# Mutations in an antibody Fv against a NADAR domain-containing protein

The site on this NADAR domain-containing protein poses a mixed chemical problem: flexible, positively charged lysine and arginine side chains lie beside loops bearing tyrosine, isoleucine and proline. A binder must accommodate both charge and nonpolar surface. All structures and outcomes here are computed by a prediction model, and none is measured.

Target: MQFRQQYAFLSNFYTCRIKIGALVFTNAEAAFQAQKNPDYAHHFVNLTGSQAKKLGRKIPIDPHEWNQRRNQVMLNVIRAKFSQNPNLAKRLSQVDAPIAEENTWGDTYWGKCRGKGYNHLGKILEQVKAELAN

Starting Fv: VH: EVQLQESGTELVKPGASVKISCKASGYNFTELDMHWVKQRPEQGLEWIGYIDPEDGDAKYNEKFKVKATLTADQSSSTAYMQLNSLTSEDSAVYFCKRDFDSKVDAEYWGQGTTLTVSS VL: DIELTQSPSSLSASLGGKVTITCKASQDVDGVLGWYQHKPGKGPRLLIHYTKNLLPGIPSRFRGSGSGRDYSFSISNLEGGDIATYYCLQEYTLGTFGGGTKLEIK

A model of the two together, with the target as the first chain:
Amino acid sequence: MQFRQQYAFLSNFYTCRIKIGALVFTNAEAAFQAQKNPDYAHHFVNLTGSQAKKLGRKIPIDPHEWNQRRNQVMLNVIRAKFSQNPNLAKRLSQVDAPIAEENTWGDTYWGKCRGKGYNHLGKILEQVKAELAN
Amino acid sequence: EVQLQESGTELVKPGASVKISCKASGYNFTELDMHWVKQRPEQGLEWIGYIDPEDGDAKYNEKFKVKATLTADQSSSTAYMQLNSLTSEDSAVYFCKRDFDSKVDAEYWGQGTTLTVSS
Amino acid sequence: DIELTQSPSSLSASLGGKVTITCKASQDVDGVLGWYQHKPGKGPRLLIHYTKNLLPGIPSRFRGSGSGRDYSFSISNLEGGDIATYYCLQEYTLGTFGGGTKLEIK
Repeated sequence: MQFRQQYAFLSNFYTCRIKIGALVFTNAEAAFQAQKNPDYAHHFVNLTGSQAKKLGRKIPIDPHEWNQRRNQVMLNVIRAKFSQNPNLAKRLSQVDAPIAEENTWGDTYWGKCRGKGYNHLGKILEQVKAELAN
Repeated sequence: EVQLQESGTELVKPGASVKISCKASGYNFTELDMHWVKQRPEQGLEWIGYIDPEDGDAKYNEKFKVKATLTADQSSSTAYMQLNSLTSEDSAVYFCKRDFDSKVDAEYWGQGTTLTVSS
Repeated sequence: DIELTQSPSSLSASLGGKVTITCKASQDVDGVLGWYQHKPGKGPRLLIHYTKNLLPGIPSRFRGSGSGRDYSFSISNLEGGDIATYYCLQEYTLGTFGGGTKLEIK
């Protein structure tokens, strides 16, 4: 599925309040990118998803260290998004189709492009959906 | 290996338009923004703007909002800058630059395109 | 647009010496400021990003510091290969280069 219209709330760019520790973000993308380096996390609190994605490429990281933990970080952010926003949690529980972020920009790690990709974001969303049902 | 190949030297008349190309290779063209920079010997470096090749969204410095139009063609992995209503002030070297990526601690520059505007 | 005031516009220094270049922003740029080296006939080369972080292969005799509106760049143990024009660049909002500093070594 594409994360548009009735499924737009599944997008990391969707505006919603997410608190991680002492910081409050306006979307999941900002919350996620902020975790790359704690020394720079406060720079993300007022950013849109697009701005956060661009800044996240500029902050200093250890790429190997980040690659090892980024899936767990995304899972934690998605858990926070839906546990802290009950209206979004209810909408997630009502999704009857398998969740995959279909895209045209070539992201095969978090989503799928032309039917190919790891779909790690989709898998995380399915996991959080299942956790909410229990 | 990342490479940015710009179009060659351009000689154009005042009032005309020109389209400078920047062909990218060695990375996924849609993942990183493409920036454009103007260089003149006495005025130094000026930032023109950038384009996101994923969706074609472009942002410009105020000075260049009317002068420049940035586009990107995903199928050819090529970014373009069109300059309109050329004057002698537009004579410069123009660089494309792939945005910095902290995953590899690098950015990459094209070789530069020399534009000469003369009658 | 954010303005960057870079000082001085030119420097002359001796081999083995030290130079310092400053860059003052018209507003807080939150550390999103880099330093470039530009030599004639070559493209600009990024030396330092996000205030103080050296790119791979850049010697530690290049240093950056600062915060808010006020940033500094220094080169110690000057070598002949350091003859260039140096620029600061902010990318907090869009991009703005400083006016440049031409370094000569005598």

Numbering is sequential along each chain. Initially, heavy-chain Asp33 and Asp52 form salt bridges with target Lys54, and heavy-chain Asp99 pairs with target Lys58. The light chain reaches target Tyr40, His43 and Pro60. Each variant is compared with the baseline, the best design so far.

## Heavy-chain F100L + S102T

The CDR-H3 pair F100L + S102T is disfavored by the calculation. In the baseline, Phe100 rests against target Lys58, while Ser102 hydrogen-bonds to the target backbone at Arg57 and Ile59. The variant cannot be placed reliably, so its contacts are unknown.

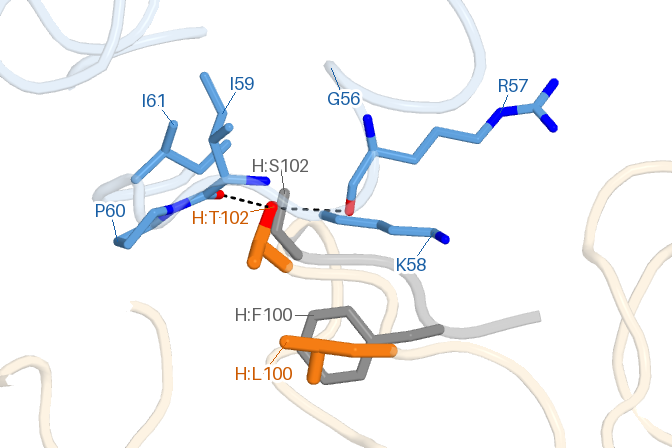
Heavy-chain F100L + S102T near target Gly56 to Ile61, with old side chains gray, new ones orange and target residues blue. Each close-up shows one of several predicted models, with close polar atoms joined by dashes; the text follows the consensus of the predictions, so the two can differ.

## Heavy-chain F100L

With F100L alone, predicted binding is reduced, again without a dependable pose. Leucine keeps the hydrophobicity but loses the ring, suggesting that target Lys58 prefers an aromatic face.

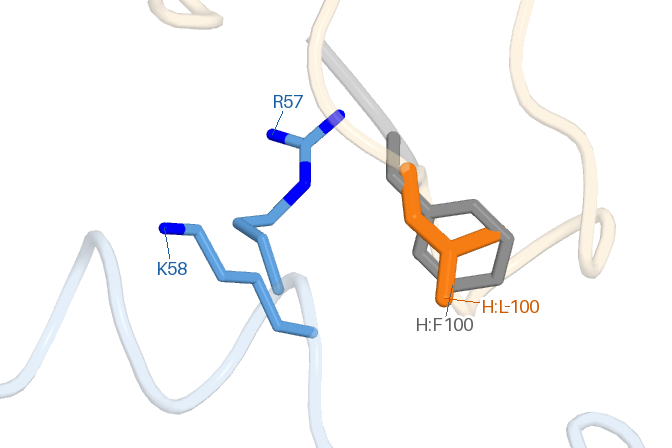
Heavy-chain F100L beside target Arg57 and Lys58.

## Heavy-chain Y50F + light-chain H49L

Heavy-chain Y50F + light-chain H49L is far inferior by the score. Heavy-chain Tyr50, in CDR-H2, only grazes target Lys54, while light-chain His49, in the framework, lies against target Pro60. Both mutations remove hydrogen-bonding groups, but the resulting pose is uncertain and their effects cannot be separated.

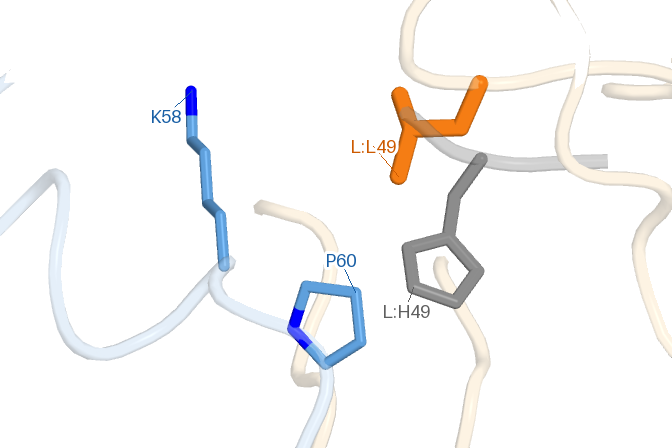
Light-chain H49L beside target Lys58 and Pro60.

## Light-chain Y50R

Y50R, in CDR-L2, reduces predicted binding. The tyrosine spans target Tyr40, Lys58, Ile59 and Pro60. No trustworthy pose emerges for arginine, whose flexible, charged side chain probably suits this largely nonpolar patch less well.

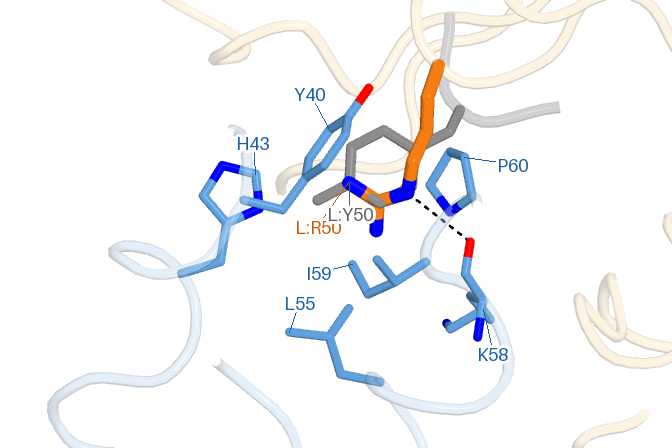
Light-chain Y50R among target Tyr40, Lys58, Ile59 and Pro60.

## Heavy-chain E31K

E31K, in CDR-H1, is favored by the calculation and becomes the baseline. Glu31 has only marginal contact with target Arg57, and Lys31 merely brushes target Arg57 and Trp105.

Elsewhere, heavy-chain Asp52 and Ser102 gain packing against target Lys54 and Lys58, respectively, and light-chain Asp30 gains a hydrogen bond to target His42. Heavy-chain Thr30 and Glu54 lose their contacts with target Trp105, and light-chain Glu91 loses its salt bridge to target Lys58. Local charge does not explain the improvement, which may reflect this wider rearrangement.

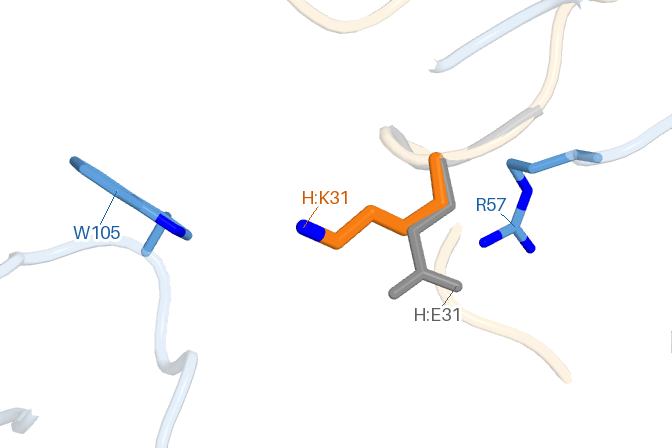
Heavy-chain E31K near target Arg57 and Trp105, with the old binder laid onto the new pose.

## Light-chain N53Y + T93S

Predicted binding is improved by N53Y + T93S, and both mutations are carried forward. In CDR-L2, Tyr53 meets target Pro60 as asparagine did, while position 93, in CDR-L3, has no stable target contact before or after. Heavy-chain Ser102 loses its packing against target Lys58. An aromatic ring against proline is a plausible source of the gain, but neither mutation is tested alone.

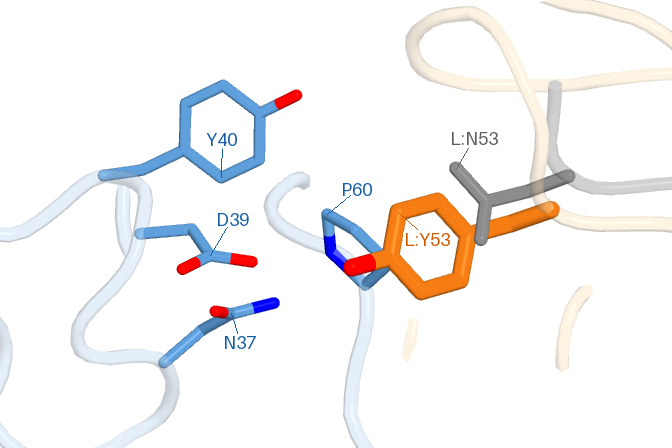
Light-chain N53Y near target Asp39, Tyr40 and Pro60.

## Heavy-chain S102E + light-chain Y50W

Heavy-chain S102E + light-chain Y50W is inferior by the score. Glu102 gains a salt bridge to target Lys36 and keeps the backbone-to-backbone bond with Arg57, but loses serine's side-chain bonds to the target backbone. Trp50 extends its packing to target His43 and Leu55 and bonds to the Lys58 backbone, while light-chain His49 loses its own bond there. The added contacts may not repay the lost hydrogen bonds.

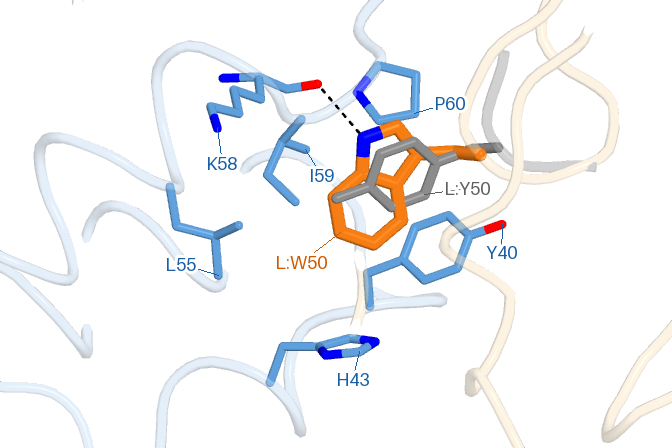
Light-chain Y50W among target Tyr40, His43, Leu55 and Pro60.

## Heavy-chain F100Y

F100Y leaves predicted binding essentially unchanged, so Phe100 stays. Either ring lies against target Lys58, and light-chain Tyr53 gains a hydrogen bond to target Asp39. Together with F100L, this suggests that the ring matters and the hydroxyl adds little.

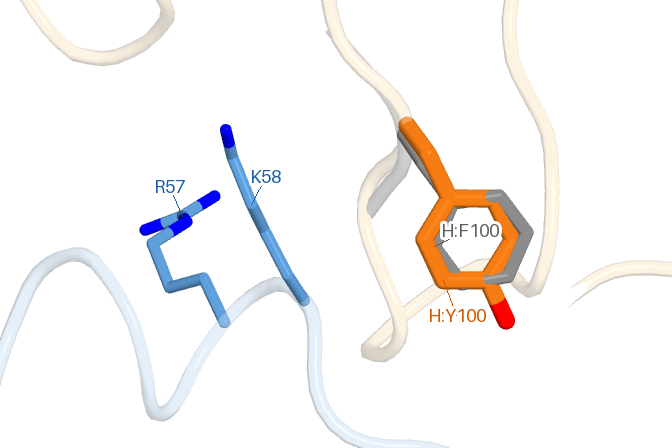
Heavy-chain F100Y beside target Arg57 and Lys58.

## Light-chain D30I

The calculation disfavors D30I, in CDR-L1. Asp30 hydrogen-bonds to target His42 and His43, whereas isoleucine retains only packing against His43. Losing these polar contacts probably outweighs the heavy chain's renewed contacts with target Lys53 and Trp105.

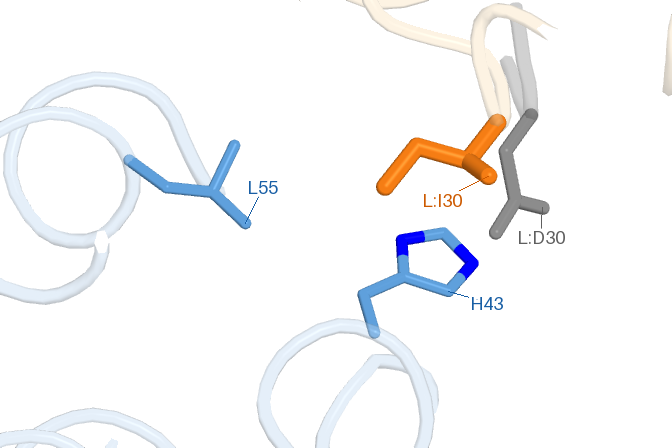
Light-chain D30I near target His43 and Leu55, with the old binder laid onto the new pose.

## Heavy-chain L32Q + S102Q

With L32Q + S102Q, predicted binding is reduced. Leu32, in CDR-H1, packs against target Arg57, which Gln32 scarcely reaches. Gln102 preserves serine's hydrogen bonds and adds others to target Lys36 and Gly56. The cost could come from poorer packing at position 32 or from confining a longer side chain at 102.

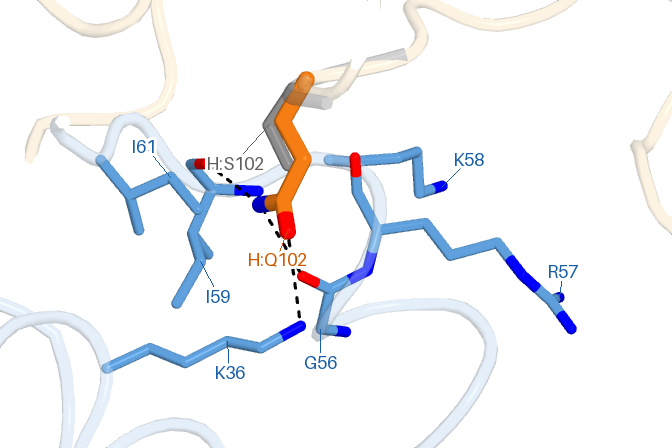
Heavy-chain S102Q near target Lys36, Gly56, Arg57 and Ile59.

## Light-chain D30S + H49W

D30S + H49W is strongly disfavored by the calculation, and no reliable complex emerges. Serine removes the carboxylate that engages target His42 and His43. Tryptophan may crowd the spot where His49 meets target Pro60 and the Lys58 backbone. Either or both could be responsible.

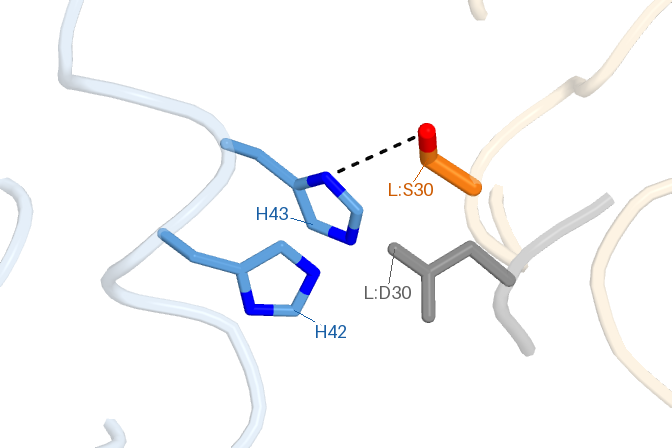
Light-chain D30S beside target His42 and His43.

## Heavy-chain L32F

L32F is superior by the score and joins the baseline. Like leucine, phenylalanine lies against target Arg57, but its flat ring may offer broader packing or a cation–π interaction. Heavy-chain Ser102 regains packing against target Lys58, while light-chain His49 no longer rests on target Pro60.

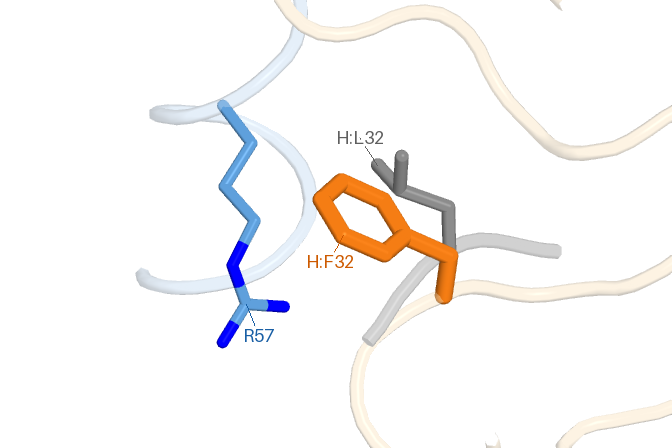
Heavy-chain L32F beside target Arg57.

## Light-chain Y50R on the updated baseline

In this background, Y50R is again disfavored. Arg50 keeps contact with target Tyr40 and Pro60 but loses Ile59. New hydrogen bonds from the light-chain backbone to target Tyr40, and a salt bridge from light-chain Lys52 to target Asp39, apparently fail to compensate for the missing ring.

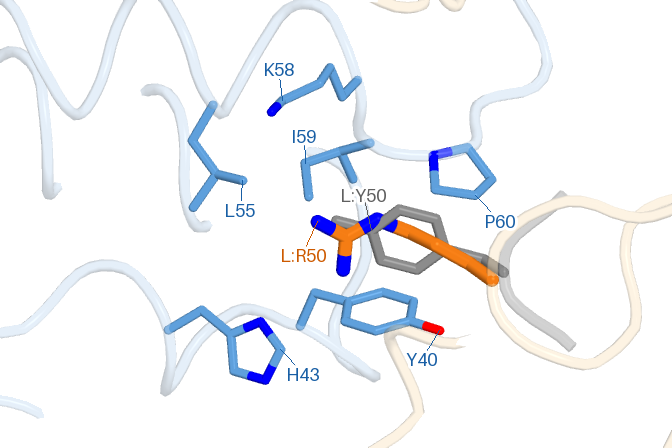
Light-chain Y50R among target Tyr40, Ile59 and Pro60.

## Heavy-chain K103M

Predicted binding is about the same with K103M, in CDR-H3, and the mutation is not kept. Methionine settles against target Pro63, which lysine only skims, suggesting that this extra packing contributes little.

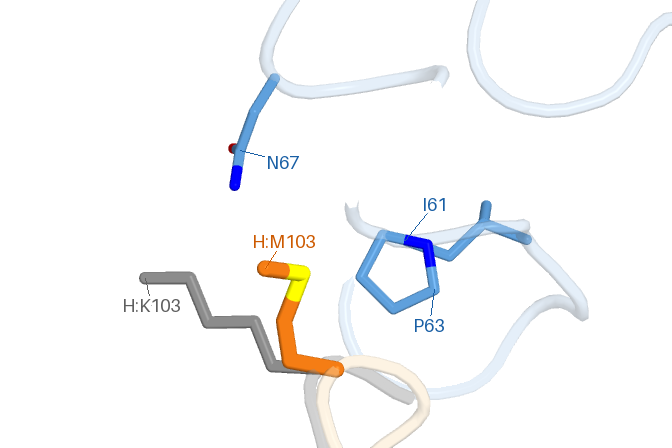
Heavy-chain K103M near target Ile61, Pro63 and Asn67.

## The final design and the target's preferences

The best design carries heavy-chain E31K + L32F and light-chain N53Y + T93S. It is far superior to the start by the score, and its interface is predicted with confidence.

Final Fv: VH: EVQLQESGTELVKPGASVKISCKASGYNFTKFDMHWVKQRPEQGLEWIGYIDPEDGDAKYNEKFKVKATLTADQSSSTAYMQLNSLTSEDSAVYFCKRDFDSKVDAEYWGQGTTLTVSS VL: DIELTQSPSSLSASLGGKVTITCKASQDVDGVLGWYQHKPGKGPRLLIHYTKYLLPGIPSRFRGSGSGRDYSFSISNLEGGDIATYYCLQEYSLGTFGGGTKLEIK

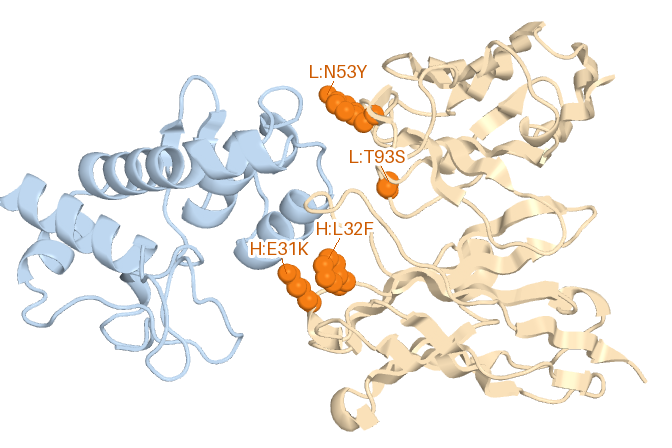
The final complex, with the target pale blue, the binder pale orange and mutated side chains as orange spheres.

On the heavy chain, the predictions favor an interface with acids at 33, 52 and 99 facing target Lys54 and Lys58, and aromatic rings at 32 and 100 against target Arg57 and Lys58. Small Ser102 bonds to the target backbone, although its replacements are tested only alongside other mutations. Lys31 is favored despite the like charge of target Arg57, which it contacts through packing and a backbone hydrogen bond in the final model.

On the light chain, the predictions favor Asp30 against target His42 and His43, His49 at the target Lys58 backbone, and tyrosines at 50 and 53 around target Pro60. They argue against leucine at heavy-chain 100, arginine at light-chain 50 and isoleucine at light-chain 30. Paired mutations also suggest caution in replacing light-chain His49 or enlarging side chains merely to add contacts.